How does a small helical protein grip a surface that mixes negative charge with exposed hydrocarbon? The site considered here, on a bacterial stress responsive alpha-beta barrel domain-containing protein, offers glutamates, prolines, a leucine, a histidine and accessible backbone. Any polar group that a binder covers must give up some of its water, and something has to repay that cost.

The target sequence is: MTTHIVLWKLADPAKKAEQAAEMKRRLENLVGQVPGLVSAKVAQGFNGYDVALVSTHESREALALYQEHPAHVAVKQYVHTVVSDRASCDFDAE

The starting binder, 88 residues long, is: SAAMREIIEALKHLIPIIVRVAKNDPKFDKHDPRAQRKVERYVTSWIQWVVENVLPEHYGDGVSDKAKEKLIKLLVKIVLKIIDILLD

Co-folded model of the target and the binder:
């Protein structure tokens, strides 16, 4: 089990709530479409970063395959139009 | 056909991705039935998404669900065979 954490800043503060909700809808809908993606939670942040994703994957290999899956690539195309910064941290379950 | 050529182009990246991930995983065993099922599930999901999202754009509503299903099954079989050869 591998955890994928991503933090984003949004480029347009006036659209923060709308865009965070759309990111949540698109990213969370990948559960059930991408084999090896176990869970995904997206939330709007209130300090530092604007949006957070926490996803869990069956393995590091499942996470790598998730990154390349065309359903996720389509979501990334939307995300890239609205974000201005990204940070990430991935770790395995103990 | 133009639609088939576009599907093939969209799938060109699938095989190297699977091979790279499998070769980089020290626990991967191509002879393990569980590993085989995981590869098949991912390949099927990839191809299904591509066929369903590319064919409606090129053919509109004219391609039957049965024809799409047959195409998906054929492409999965071909891709899995190529991957098996490349992992030998």

Every structure and outcome here is a computed prediction, untested by experiment.

At the start, the binder's first helix and the following loop set Ile17, Arg20, Val21 and Asp25 against the target's Glu61, Leu65 and Glu68. Its second helix lays Arg41, Tyr42, Ser45, Trp46 and Trp49 across the target's Pro35 loop and the stretch from Leu65 to Ala74. Each trial edits the best binder so far, called the template, and is compared with it.

What happens when the binder's second helix takes the edit Tyr42 to Ala?

Result: Predicted affinity decreases sharply. The tyrosine rests against target Leu65 and His69 and hydrogen bonds to the Leu65 backbone. A methyl group probably cannot replace either interaction, and the variant has no reliable placement on the target.

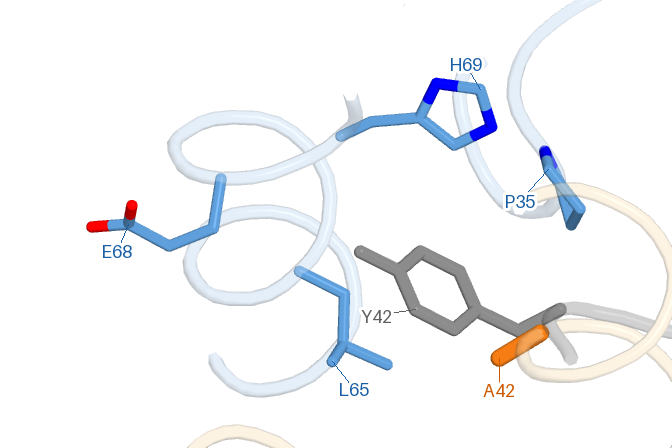
Binder Tyr42 to Ala, with the old side chain gray, the new one orange, and target Pro35, Leu65, Glu68 and His69 blue. The close-ups each come from a single predicted structure, whose polar contacts are dashed; some don't hold up in repeat predictions, and the text doesn't count them.

What about Tyr42 to Phe, which removes just the hydroxyl?

Result: This variant comes out behind in the prediction. The ring still meets target Leu65 and His69, but the backbone hydrogen bond is gone, suggesting that the hydroxyl makes its own contribution.

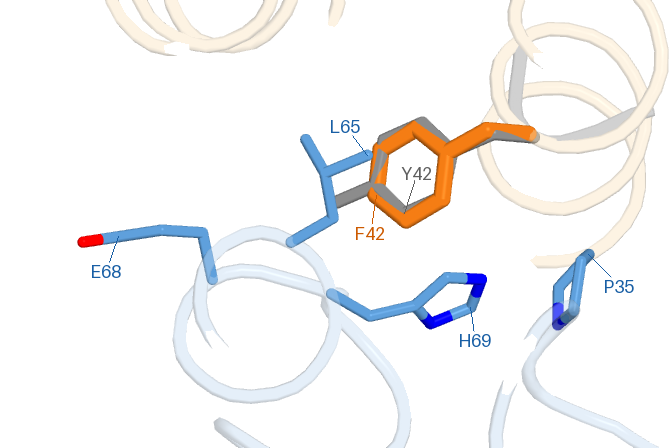
Tyr42 to Phe beside target Leu65 and His69.

In the loop after the binder's first helix, what does Asp25 to Asn do?

Result: Predicted affinity is about the same, so the template keeps Asp25. The aspartate puts a negative charge near target Glu61, whereas the neutral amide hydrogen bonds to it. That looks more favorable, and the contacts do not explain why no gain follows.

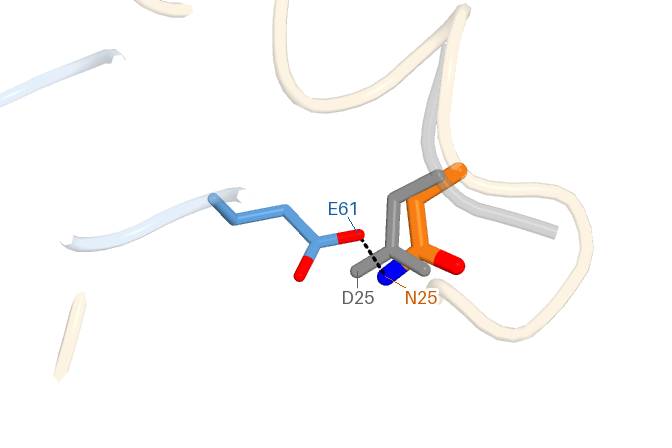
Asp25 to Asn beside target Glu61.

How does the first helix respond to Ile17 to Asn?

Result: The prediction is essentially level, and the edit is not kept. Asparagine touches target Glu68 as isoleucine does. Elsewhere, binder Ser45 loses its hydrogen bond to the target's Gln33 backbone and binder Trp49 leaves target Ala74, at no evident net cost.

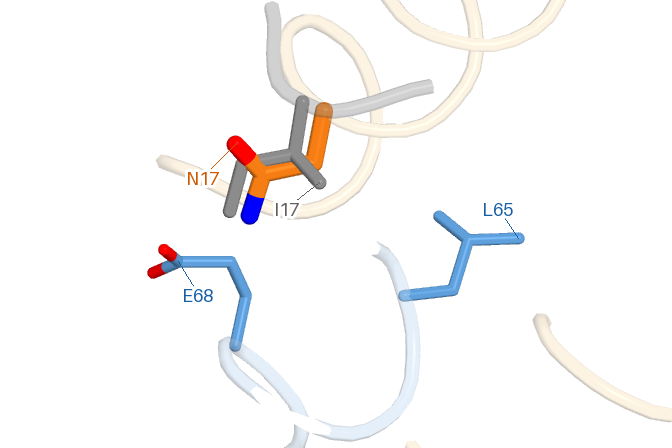
Ile17 to Asn near target Leu65 and Glu68.

What if Arg20 to His is combined with Ser45 to Lys?

Result: The pair comes out far behind in the prediction, with no dependable binding geometry. In the template, Arg20 forms a salt bridge with target Glu68, while Ser45 sits against target Pro35 and hydrogen bonds to His69 and the Gln33 backbone. Lysine may be too long for that niche, but either edit could be responsible.

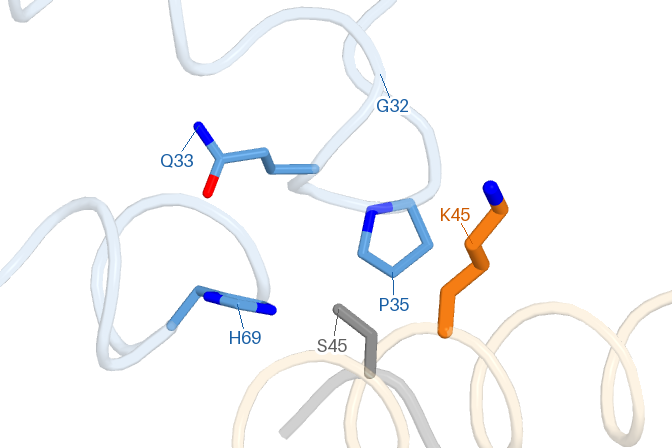
Ser45 to Lys among target Gln33, Pro35 and His69.

Does Arg41 to Lys, on the second helix, make a difference?

Result: Predicted affinity hardly moves, and the template stands. Both side chains are positive and both lean on target Pro35, so arginine's particular head group seems to add little here.

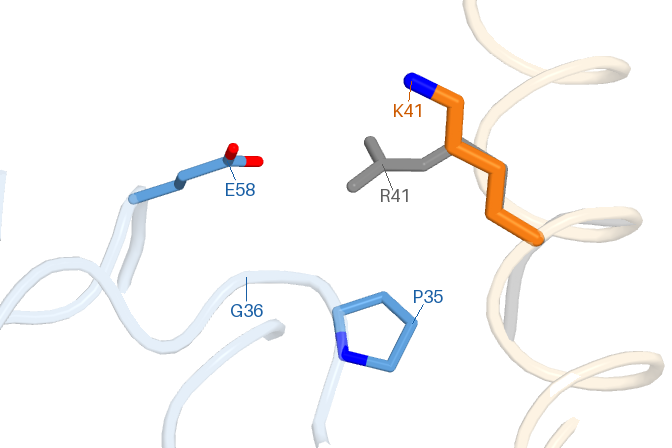
Arg41 to Lys near target Pro35 and Glu58.

What comes of Asp25 to Tyr together with Trp46 to Arg?

Result: There is a large decrease in predicted affinity, and the binder's position becomes uncertain. The template's Trp46 covers target Glu68, His69 and Pro70, and its Asp25 adjoins target Glu61. Trading a broad ring for a flexible, charged chain is a plausible cause, although the bulkier loop residue cannot be excluded.

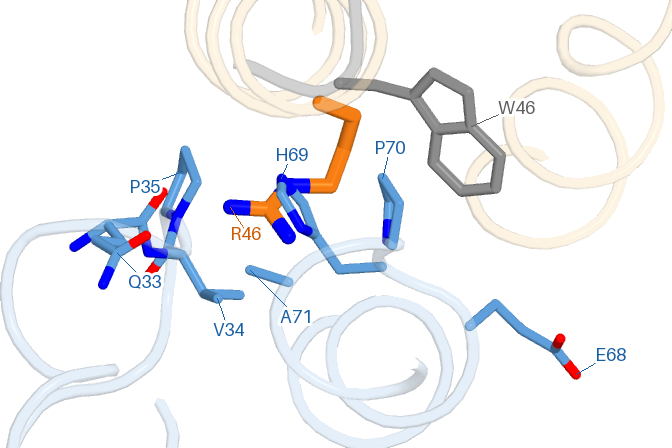
Trp46 to Arg, with the variant laid onto the earlier design's pose, near target Glu68, His69 and Pro70.

And if the edit is Trp46 to Tyr, alone?

Result: Predicted affinity increases, and this variant becomes the template. Tyrosine keeps the contact with target Pro70 while giving up those with Glu68 and His69. Aromatic faces generally pair well with proline, and the smaller ring may fit more comfortably, though the contacts alone do not account for the gain.

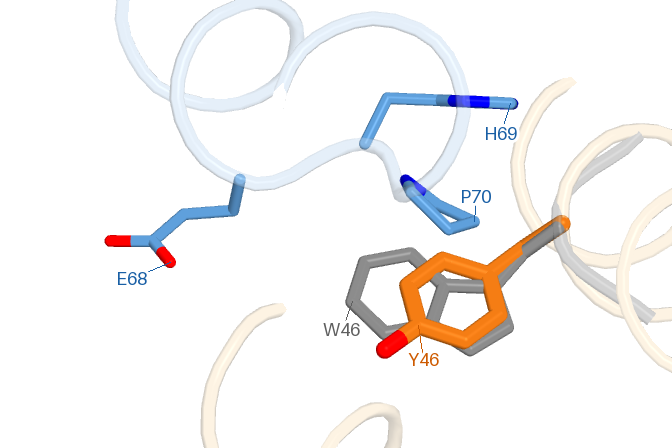
Trp46 to Tyr beside target Glu68, His69 and Pro70.

How do Val21 to Arg on the first helix and Lys38 to Ile on the second fare together?

Result: They come out far behind in the prediction. Valine nestles against target Glu61 and Leu65; arginine forms a salt bridge with Glu61 and touches Ala64 and Leu65, while binder Asp25 loses its Glu61 contact. Binder position 38 goes from grazing target Glu58 to grazing Leu65. The cause is unclear, but a new salt bridge evidently guarantees nothing.

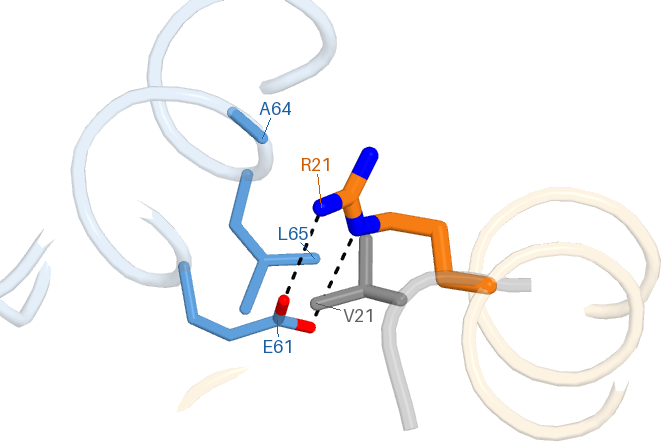
Val21 to Arg near target Glu61, Ala64 and Leu65.

What follows from Tyr46 to Gln?

Result: Predicted affinity decreases steeply. The binder ring lying on target Pro70 is removed, and no trustworthy arrangement of the complex emerges. Since tryptophan and tyrosine both support a defined interface, this position appears to need an aromatic face.

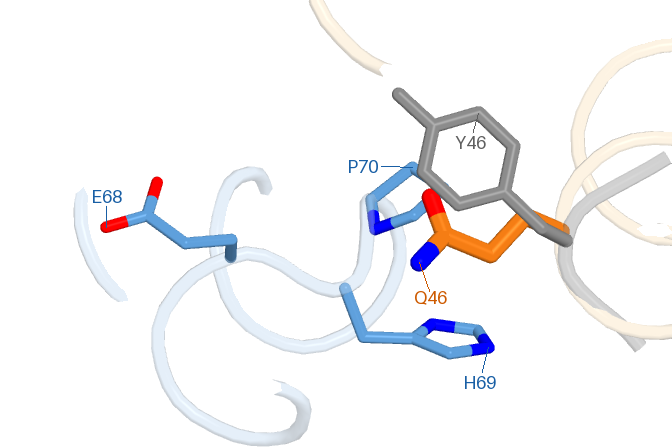
Tyr46 to Gln beside target His69 and Pro70.

Where does Lys38 to Glu, paired with Ser45 to Ala, leave the binder?

Result: It ends up far behind in the prediction and cannot be placed with confidence. Alanine lacks the hydroxyl that bonds to target Gln33 and His69, and glutamate brings negative charge where lysine skims target Glu58. Either could hurt, and this trial does not separate them.

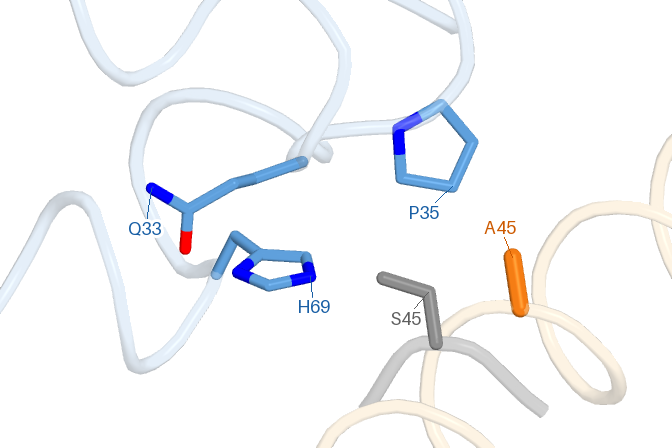
Ser45 to Ala among target Gln33, Pro35 and His69.

What is the effect of Arg20 to Gln with Trp49 to Phe?

Result: Predicted affinity holds roughly steady, and neither edit is adopted. Glutamine gives up the salt bridge to target Glu68 and finds no lasting partner, while phenylalanine covers target Pro70 and Ala71 as tryptophan does. Unless the edits offset each other, both that bridge and the larger ring look dispensable.

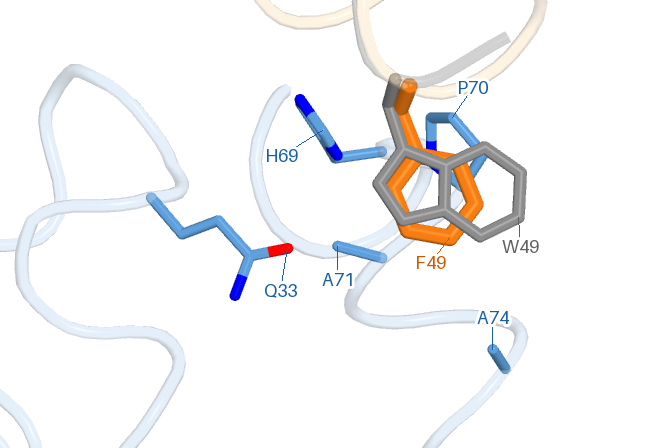
Trp49 to Phe near target Pro70, Ala71 and Ala74.

What about Arg41 to Ala, along with Ile85 to Lys on the third helix?

Result: The pair comes out ahead in the prediction, and both edits join Tyr46 in the template. Alanine still touches target Pro35, and binder position 85 has no persistent target contact before or after. Binder Lys38 now forms a salt bridge with target Glu58. Removing the neighboring arginine may make room for it, but neither edit is tested alone.

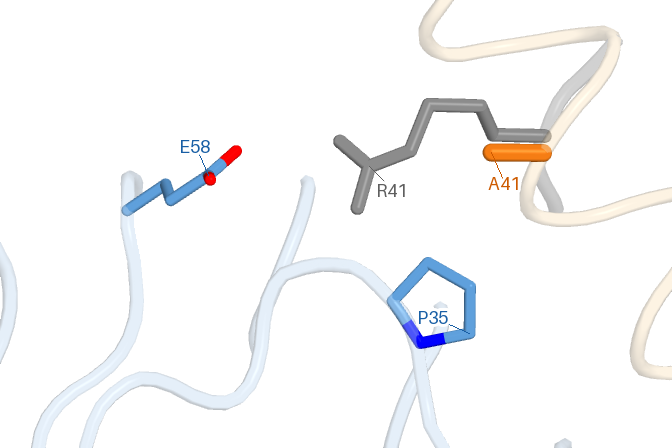
Arg41 to Ala near target Pro35 and Glu58.

How does this template take Ser45 to Leu?

Result: Predicted affinity decreases greatly, leaving no convincing bound position. Leucine cannot make serine's hydrogen bonds to target Gln33 and His69, and it may crowd Pro35. This single edit implicates position 45 directly, consistent with the paired trials that put lysine or alanine there.

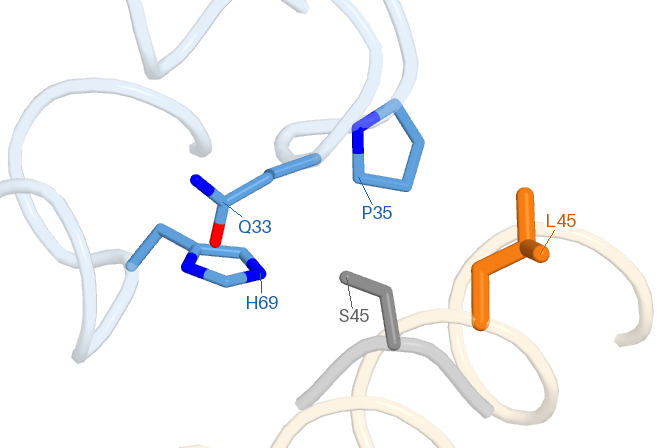
Ser45 to Leu among target Gln33, Pro35 and His69.

Back on the first helix, what does Ile17 to Thr bring?

Result: Predicted affinity increases, and Thr17 is carried forward. Contact with target Glu68 remains, and binder Trp49 regains target Ala74. Threonine is branched like isoleucine but smaller and more polar, which may suit a glutamate neighbor. Polarity alone seems insufficient, since asparagine gives no gain on the starting template.

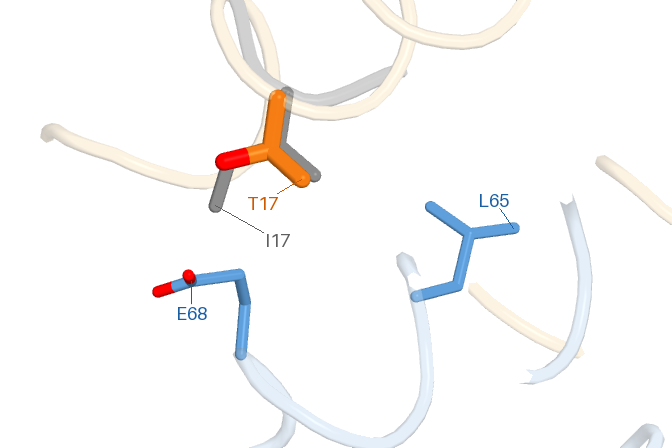
Ile17 to Thr near target Leu65 and Glu68.

On the second helix, how does Tyr42 to Ile compare?

Result: It comes out far behind in the prediction, with no clear seat on the target. The template's tyrosine lies against target Leu65 and His69 and now hydrogen bonds to the backbone of both. Isoleucine has neither ring nor hydroxyl, so nonpolar bulk alone appears inadequate.

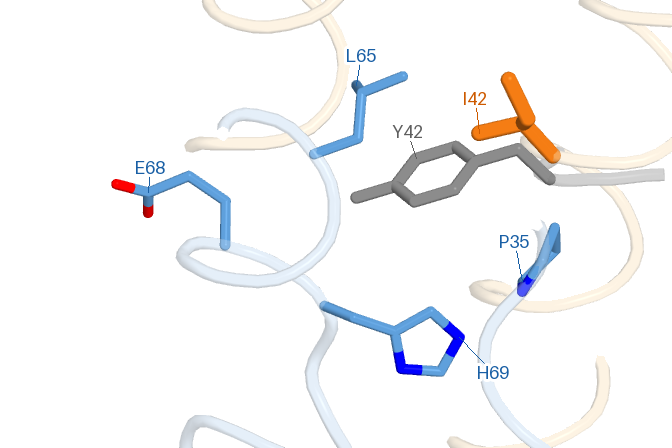
Tyr42 to Ile beside target Leu65 and His69.

What does Pro56 to Ala do, further along the second helix?

Result: The prediction is about even, so Pro56 stays. Neither residue engages the target steadily. Binder Val50 picks up a contact with target Pro70, without apparent benefit.

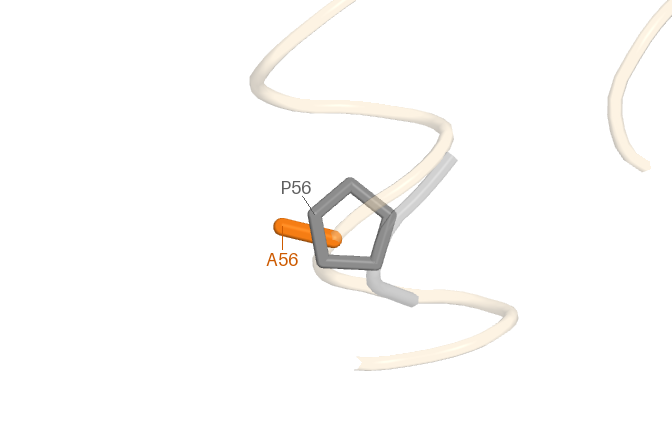
Pro56 to Ala, with no target residue close enough to draw.

What happens when Val21 to Met accompanies Tyr42 to Phe?

Result: This variant falls far behind in the prediction. Methionine retains valine's contacts with target Glu61 and Leu65. Phenylalanine stays against target Leu65 and His69 but loses tyrosine's hydrogen bonds to their backbone. That loss probably contributes, given the earlier Tyr42 to Phe trial, though methionine may add to it.

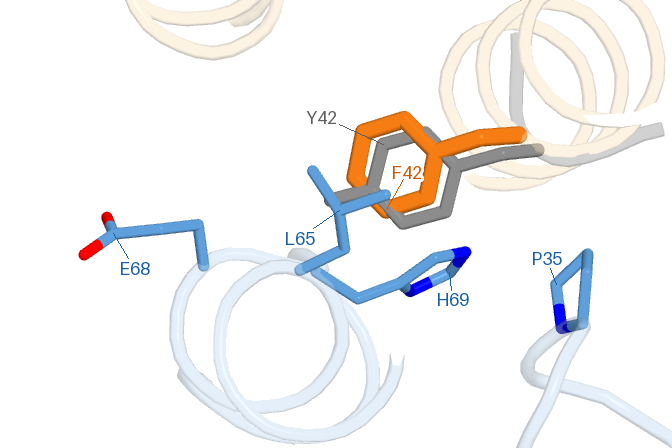
Tyr42 to Phe near target Pro35, Leu65, Glu68 and His69.

The best design of the series carries Ile17 to Thr, Arg41 to Ala, Trp46 to Tyr and Ile85 to Lys. It comes out far ahead of the start in the prediction, with a confidently modelled interface.

Its sequence is: SAAMREIIEALKHLIPTIVRVAKNDPKFDKHDPRAQRKVEAYVTSYIQWVVENVLPEHYGDGVSDKAKEKLIKLLVKIVLKIIDKLLD

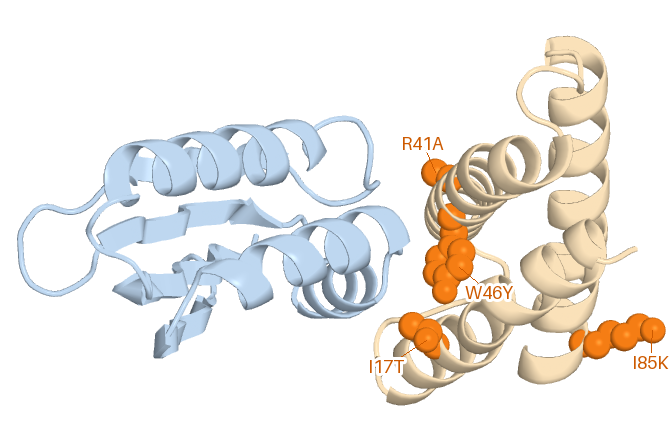
The whole final complex, with the target pale blue, the binder pale orange, and side chains that differ from the start as orange spheres.

So what does this target want from a binder? The predictions favor an interface carried by positions 42, 45 and 46 of the binder's second helix. Position 42 does best with tyrosine, whose ring meets target Leu65 and His69 while its hydroxyl reaches their backbone. Position 45 favors serine, small enough to sit by target Pro35 and able to hydrogen bond to Gln33 and His69. Position 46 favors an aromatic ring on target Pro70, tyrosine ahead of tryptophan. Another ring at binder position 49 extends the cover to target Ala71, and phenylalanine seems acceptable there.

Around that core, the predictions favor binder Thr17 beside target Glu68. With less certainty, since the evidence comes from paired edits, they also favor binder Val21 against target Leu65, a small residue at 41, and a lysine at 38 that can reach target Glu58. They argue against removing the ring or hydroxyl at 42, replacing the serine at 45, or putting a flexible polar chain at 46. Nor do they reward every new polar contact with the target's glutamates, so the fit of the rings and hydroxyls comes first.